A binder for this site has to solve two chemical problems at once: cover an exposed stretch of leucine, proline and methionine, and accommodate the arginines and lysines beside it. The target is a PX domain-containing protein from Symbiodiniaceae, and the design is a 71-residue minibinder.

Target sequence: MVVKIELTDHQEVDGVVWYDVQVTNESGRTWTLQRRYNDFLSLDEELRKAESLEVPSLPGKQSLNPLKMLDKDGFLTRRKEGLRAYLHSLAAQIQTTQQDPVLEKFLQVDLSSKPSGDMEPGPSTSVEFTTR

Starting binder: GPTVAEIAKAFEKYAEKQLTKDDEFYNDFEEFGKDYLKIMTTVKSEEEKAKLLLKKLKKLKKKIKKKKAKQ

Computed backbone of the complex, before any changes:
């Protein structure tokens, strides 16, 4: 399966915007996580230091004159589209979600992990996600 | 003192600085935008517009500084 990293929605909690990131790994398992904009800034910085991937551009600057601030939905939509493109570009460069340590940490891969050598001792009832 | 245009540019630089590091506080910047629109459409004197806008910009910066100090 092709690794997919999608930015599906956003939510505001206590004045902070959180973006919903949905990951589908090479086995078809899917999980979701939340990231705020400064998490993407940290990811970008770490990826550029590691030089293991071709790091795309983060969303460009937007006009932030006083009247433009009244269009919050427009600002967030444009930022989401830029972050979505950023994530799509990174996903296209990997064949597994564990390939790049920096990206693996950002994607919270441990939320999807299940020992592959353990034949089904029954469905895990712990906090594991199962793709359907 | 600074002109309306200079205050708007100072706001834009401040918003850029804050919103590219932290997407928190957007609502505070939006509130300034509402004040800006009201002042620009209801106040006749350019000097008075500038005085009011500068006061609002200073209040915005103080509010954000206070919120960051609580983090």
């Amino acid at each position: 399966m092709v690794v997919k990293i999608e930015l599906t929605d956003h939510q505001e909690v206590d004045g902070v915007v959180w973006y919903d990131v949905q990951v589908t790994n090479e086995s078809g398992r899917t999980w979701t996580l939340q990231r705020r904009y400064n998490d993407f800034l940290s990811l970008d910085e770490e990826l550029r230091k590691a030089e293991s991937l071709e790091v795309p551009s983060l969303p460009g600057k937007q006009s932030l004159n006083p009247l433009k601030m009244l269009d919050k939905d427009g600002f967030l939509t444009r930022r989401k589209e830029g972050l979505r493109a950023y994530l799509h570009s990174l996903a296209a460069q990997i064949q597994t979600t564990q390939q790049d340590p920096v990206l693996e940490k950002f994607l919270q891969v441990d939320l999807s992990s299940k020992p592959s050598g353990d034949m089904e001792p029954g469905p895990s009832t712990s906090v594991e996600f199962t793709t359907r | 003192g600074p002109t309306v245009a200079e205050i708007a540019k100072a706001f834009e630089k401040y918003a850029e600085k804050q919103l590219t590091k932290d997407d928190e506080f957007y609502n505070d910047f939006e509130e300034f935008g509402k004040d800006y629109l009201k002042i620009m459409t209801t106040v006749k004197s350019e000097e008075e517009k500038a005085k009011l806008l500068l006061k609002k910009l200073k209040k915005l910066k103080k509010k954000i500084k206070k919120k960051k100090a609580k983090q």

All the structures and effects on binding described here are computed, and none has been measured. Each round makes one edit to the parent, meaning the best design so far.

Round 1 is E16K, which is predicted to make the interaction much weaker than the parent's. In helix 1, binder E16 rests against target K61 and forms a salt bridge with it. With lysine there, the binder cannot be placed reliably on the target. The likely cause is that an attractive pair has become two neighbouring positive charges.

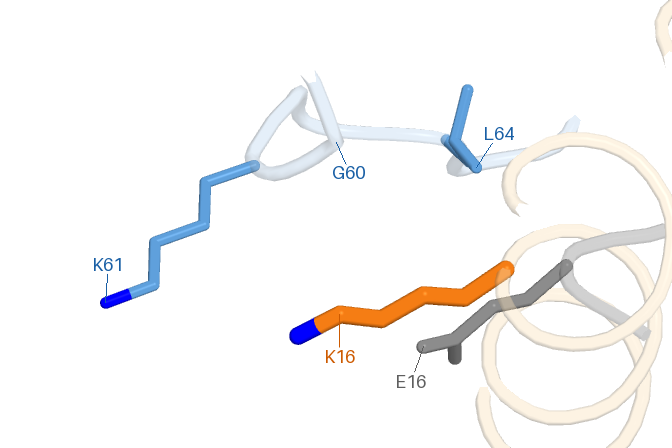
E16K beside target G60, K61 and L64, with the old side chain gray, the new one orange and target residues blue. The close-ups each come from a single predicted structure, whose polar contacts are dashed; the description keeps to bonds found in a majority of the models.

In round 2, the A15E variant is expected to bind far less strongly. The parent's A15, also in helix 1, sets its methyl group against target L64, while the variant has no convincing bound arrangement. Glutamate probably brings too much bulk and charge to a small nonpolar contact.

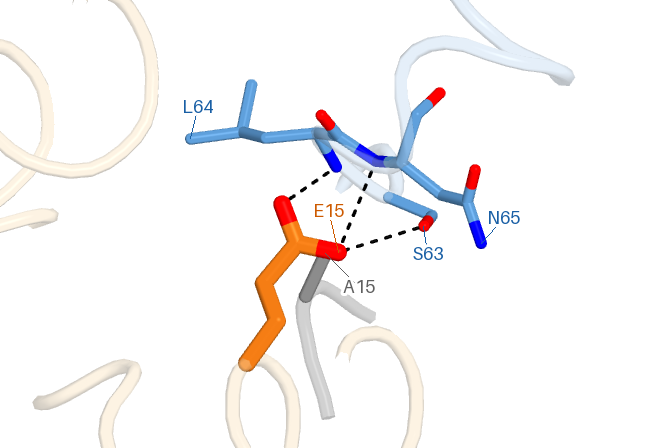
A15E with target S63, L64 and N65.

Round 3 brings A8W, which sharply reduces predicted affinity. Binder A8 lies against target P66 from the early part of helix 1. The tryptophan version yields no trustworthy complex, suggesting that the helix passes too close to the target here to fit an indole ring.

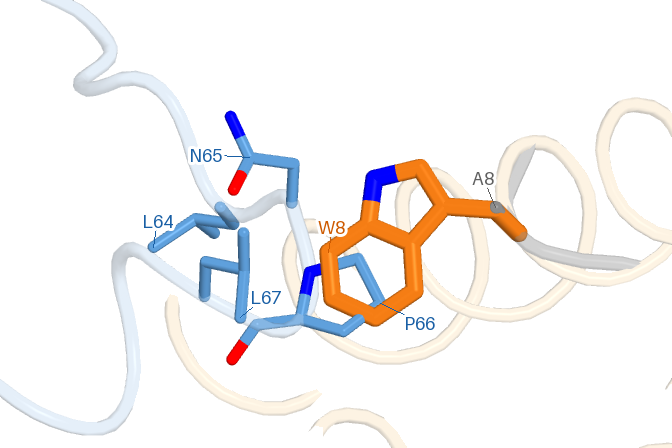
A8W laid onto the parent's pose, near target L64, N65, P66 and L67.

In round 4, the E30L variant shows improved binding in the model. Both side chains reach from helix 2 to target L70, but leucine offers a hydrocarbon surface and plausibly avoids the cost of stripping water from a carboxylate. Elsewhere, binder E12 gains a hydrogen bond to target S63, and binder L19 meets target M69. E30L is carried forward.

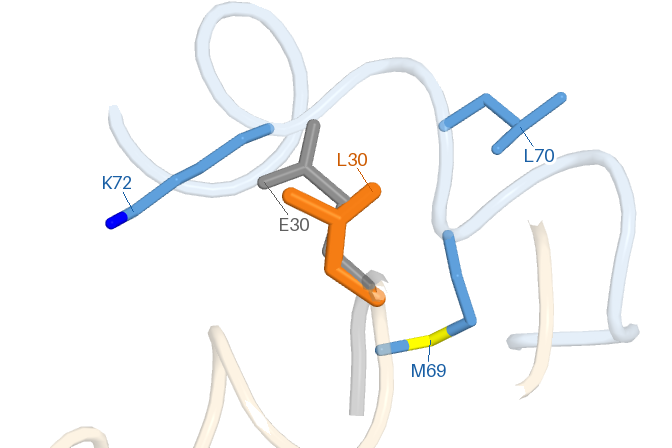
E30L with target M69, L70 and K72.

Round 5 tries D23E, which leaves the computed interaction about as strong as the new parent's. In the loop between helices 1 and 2, binder D23 touches target V17 and forms a salt bridge with R79. The longer glutamate keeps both, adds contact with target Y19, Y37, L76 and R79, and hydrogen-bonds to Y19. The cost of ordering a more flexible side chain may offset those additions. D23 stays.

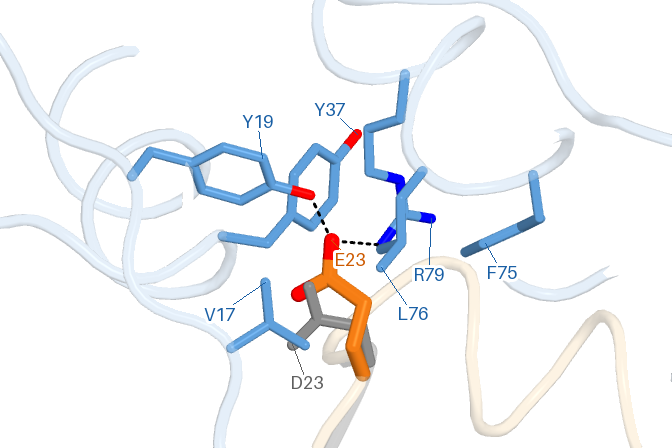
D23E among target V17, Y19, Y37, L76 and R79.

In round 6, the Y36F variant is predicted to bind about as strongly as the parent. Either ring on helix 2 lies against target P66 and L67, so the hydroxyl appears to contribute little. The parent keeps its tyrosine.

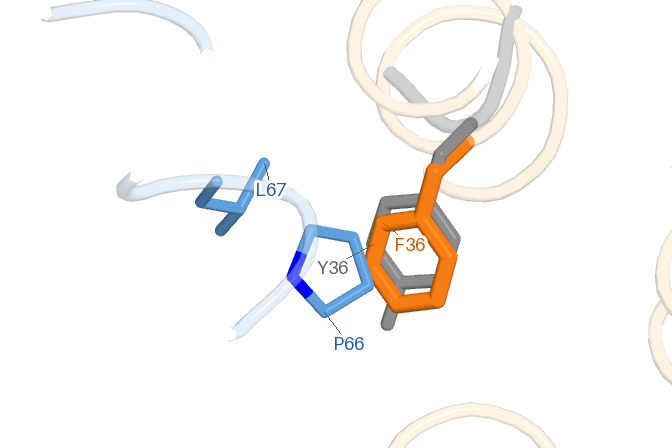
Y36F beside target P66 and L67.

The round 7 edit, L30Y, is roughly neutral for modelled affinity. Tyrosine covers target L70 as leucine does, which suggests that either nonpolar surface will serve. Other contacts shuffle: for example, the salt bridge to target R36 passes from binder D22 to D23, and binder L19 leaves target M69. L30 is retained.

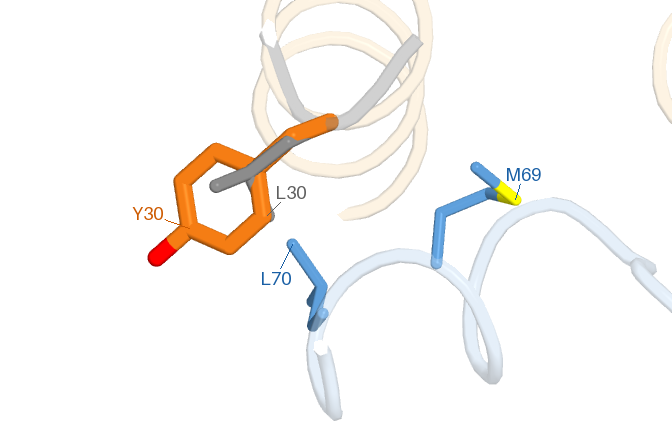
L30Y next to target M69 and L70.

In round 8, the L19P variant shows greatly reduced binding in the prediction. Late in helix 1, binder L19 contacts target L64 and M69 and makes a backbone hydrogen bond to target R79. No dependable binding mode emerges with proline. Having no amide hydrogen and a constrained backbone, it may distort the helix as well as removing the leucine's packing.

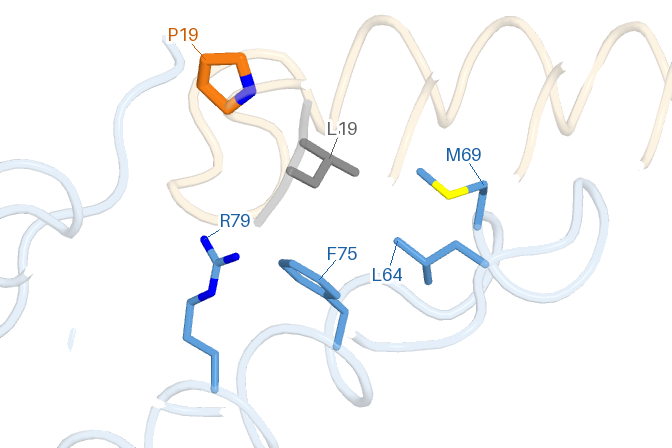
L19P superimposed on the parent's pose, with target L64, M69, F75 and R79.

Round 9 is F29M, which makes the predicted interaction stronger than the parent's. This helix 2 position sits against target M69 before and after, and a flexible thioether may fit there more comfortably than a rigid ring. The surroundings shift too: target L64 now meets binder Y26 in place of A15 and L19, and binder E12 trades its hydrogen bond to target S63 for simple contact. F29M joins the parent.

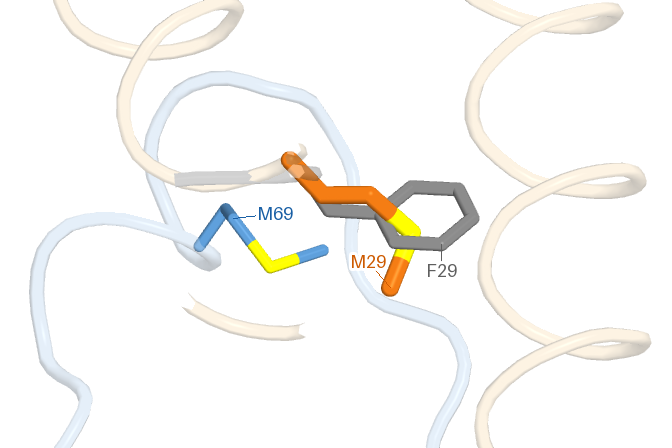
F29M beside target M69.

Round 10 returns to D23E in this new background, and the variant is expected to bind about as well as the parent. Binder D23 already hydrogen-bonds to target Y19 and pairs with R79. Glutamate preserves both and adds packing against target L76 and R79, but gives up a hydrogen bond to the backbone of target V17. It looks like an even trade, and D23 remains.

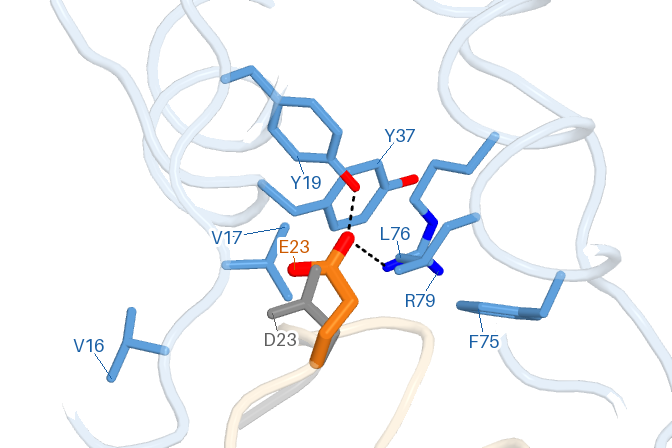
D23E with target V17, Y19, L76 and R79.

In round 11, Y36M greatly lowers computed affinity. The parent's ring covers target P66 and L67, whereas the methionine variant cannot be positioned with any certainty. Since phenylalanine is tolerated, the requirement seems to be a flat aromatic face, a common partner for proline, and hydrophobicity alone seems insufficient.

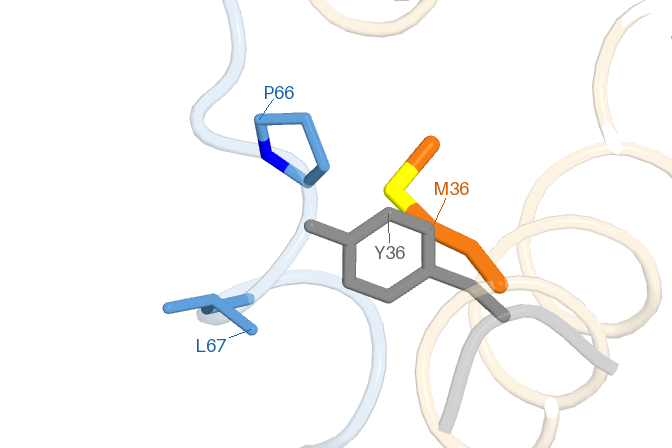
Y36M near target P66 and L67.

In round 12, the K21P variant shows reduced binding in the model. At the end of helix 1, binder K21 only grazes target Y37, N38 and L41. The variant gains a backbone hydrogen bond to target N38, but binder E12, L19 and Y26 lose their contacts with target S63, F75 and L64, respectively. Proline's restricted backbone may be pulling other residues out of position.

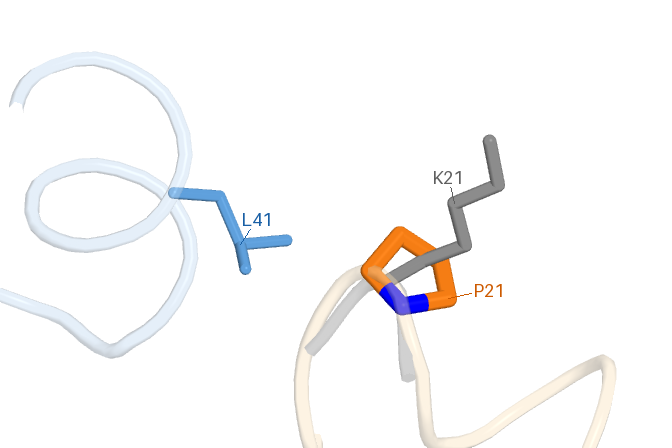
K21P with target L41.

Round 13 brings F32N, which makes the modelled interaction far weaker than the parent's. Binder F32 extends from helix 2 onto target P66, and with asparagine the bound geometry becomes uncertain. A small polar amide is presumably a poor substitute for that ring, and it may also destabilize the binder's own fold.

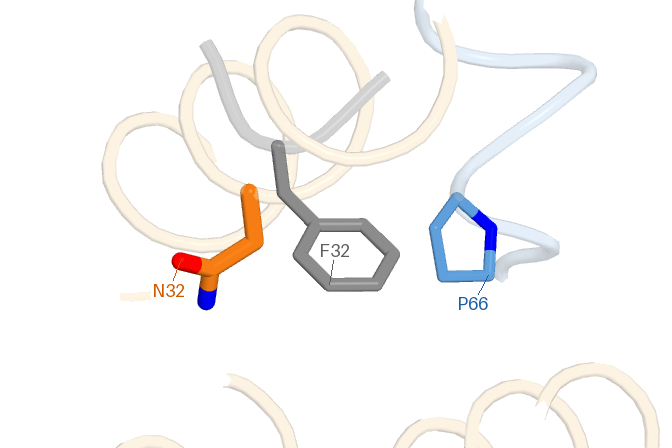
F32N beside target P66.

In round 14, the E24G variant is predicted to bind less strongly. From the binder's loop, E24 leans on target V16 and forms a salt bridge with R36, while glycine scarcely reaches either. Losing those interactions is the simplest explanation, and a floppier loop could add to the cost.

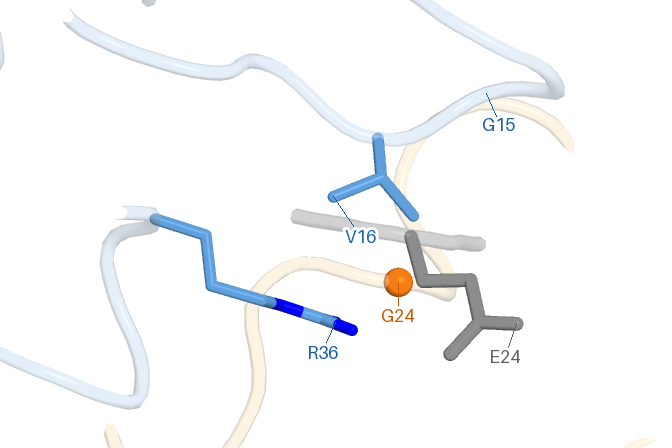
E24G near target G15, V16 and R36.

The round 15 edit, Y26M, cuts predicted affinity substantially. In helix 2, binder Y26 nestles among target L64, M69, K72 and F75 and hydrogen-bonds to the backbone of M69. Methionine still touches target K72 and F75 and picks up L76, but loses L64, M69 and the hydrogen bond. Tyrosine seems to tie this patch together in a way that a slim chain cannot.

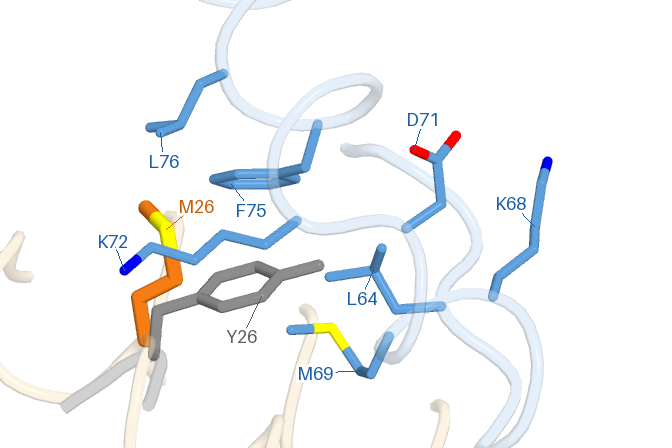
Y26M among target L64, M69, K72, F75 and L76.

In round 16, the T20S variant shows improved binding in the calculation. Near the end of helix 1, binder T20 rests on target K61, whereas serine only brushes target Y37, L41 and R79. These contacts do not explain the gain. T20S is carried forward.

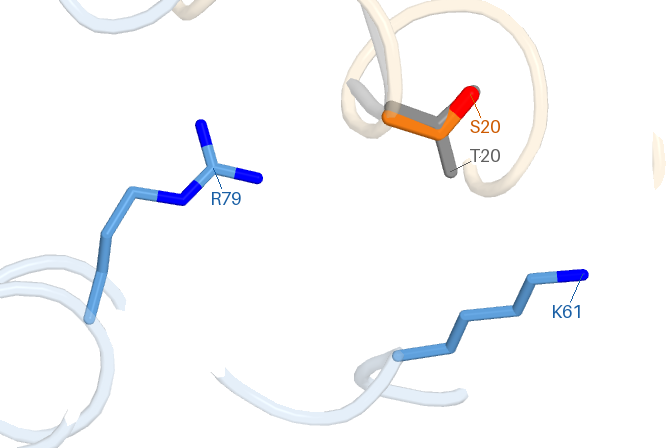
T20S with target K61 and R79.

Round 17 tries F11Y, which makes the predicted interaction weaker than the updated parent's. Both rings project from helix 1 onto target N65, P66 and M69. However, target L64 switches from binder Y26 to A15, E16 and L19, and binder E16 loses contact with target K61. Accommodating the added hydroxyl may shift the helix unfavorably.

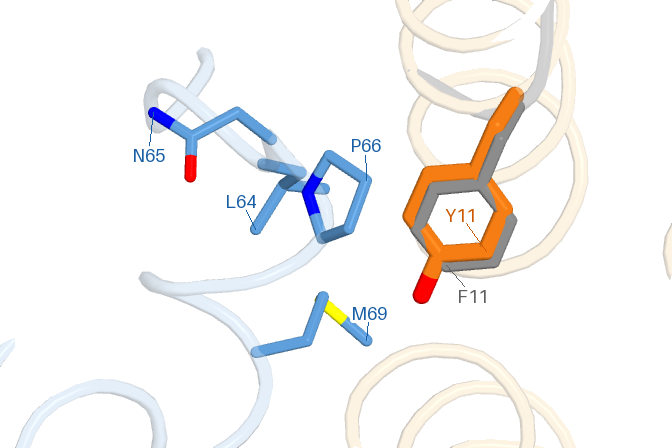
F11Y beside target L64, N65, P66 and M69.

In round 18, the Y26Q variant is expected to bind much less strongly. The parent's tyrosine spans target L64, M69, K72 and F75, while glutamine gives no well-defined complex. Glutamine can form hydrogen bonds and methionine can pack, yet neither replaces tyrosine. That points to the ring, possibly together with its hydroxyl, although these edits do not separate the two.

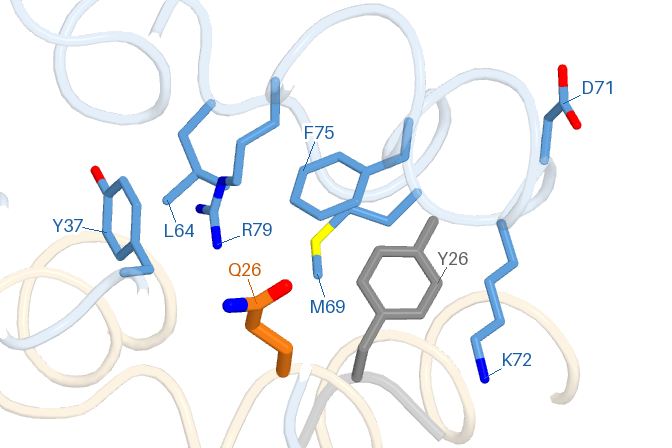
Y26Q with target L64, M69, K72 and F75.

In round 19, D22L reduces modelled affinity. In the binder's loop, D22 forms a salt bridge with target R36 and a hydrogen bond with N38. Leucine makes neither and hardly reaches N38, and neighbouring binder D23 loses its hold on target V17 and Y19. This polar corner appears to offer little to a hydrocarbon side chain.

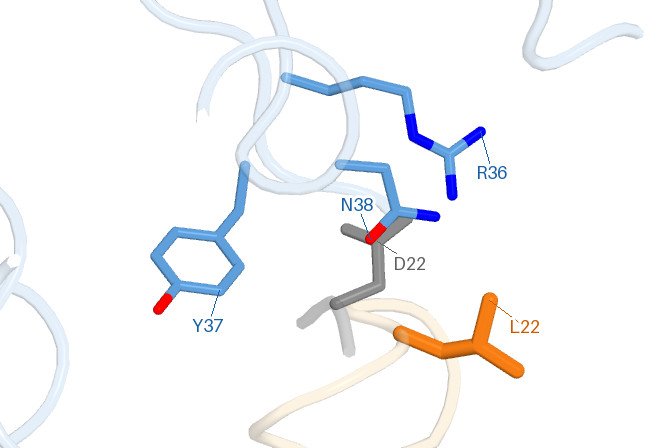
D22L near target R36, Y37 and N38.

The best design overall is the one from round 16, which combines T20S, F29M and E30L. It is predicted to bind far more strongly than the starting binder, and its interface is modelled with confidence.

Final binder: GPTVAEIAKAFEKYAEKQLSKDDEFYNDMLEFGKDYLKIMTTVKSEEEKAKLLLKKLKKLKKKIKKKKAKQ

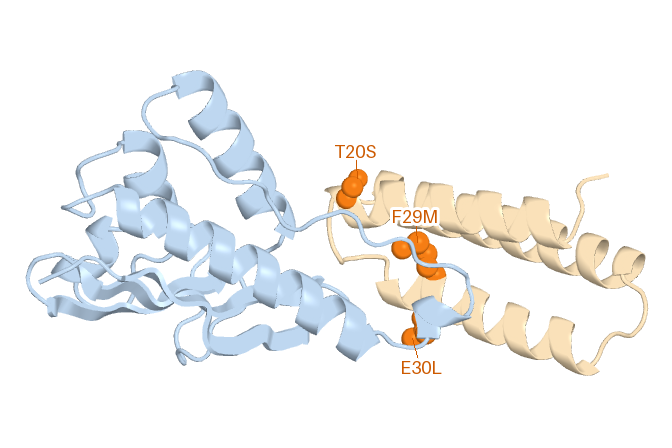
The whole final complex, with the target pale blue, the binder pale orange and side chains that differ from the start as orange spheres.

For this target, the predictions favor a closely fitted nonpolar face over the stretch from L64 to L70. On the binder, that means tyrosine at 26, reaching target F75 and the backbone of M69, plus rings around target P66: phenylalanine at 11 and 32, and tyrosine or phenylalanine at 36. Methionine is preferred to phenylalanine at 29, opposite target M69, and leucine or tyrosine suits position 30, opposite target L70.

Beside that face, the predictions favor acidic binder residues facing the target's positive charges: E16 at K61, D22 and E24 at R36, and aspartate or glutamate at 23 against R79. Serine is preferred to threonine at binder position 20, for reasons that remain unclear.

The binder changes they disfavor are a bulky ring in place of A8, a charged side chain in place of A15, a positive charge at 16, proline at 19 or 21, and an added hydroxyl at 11. They also argue against removing the acids at 22 and 24, and more strongly against giving up the aromatic rings at 26, 32 and 36.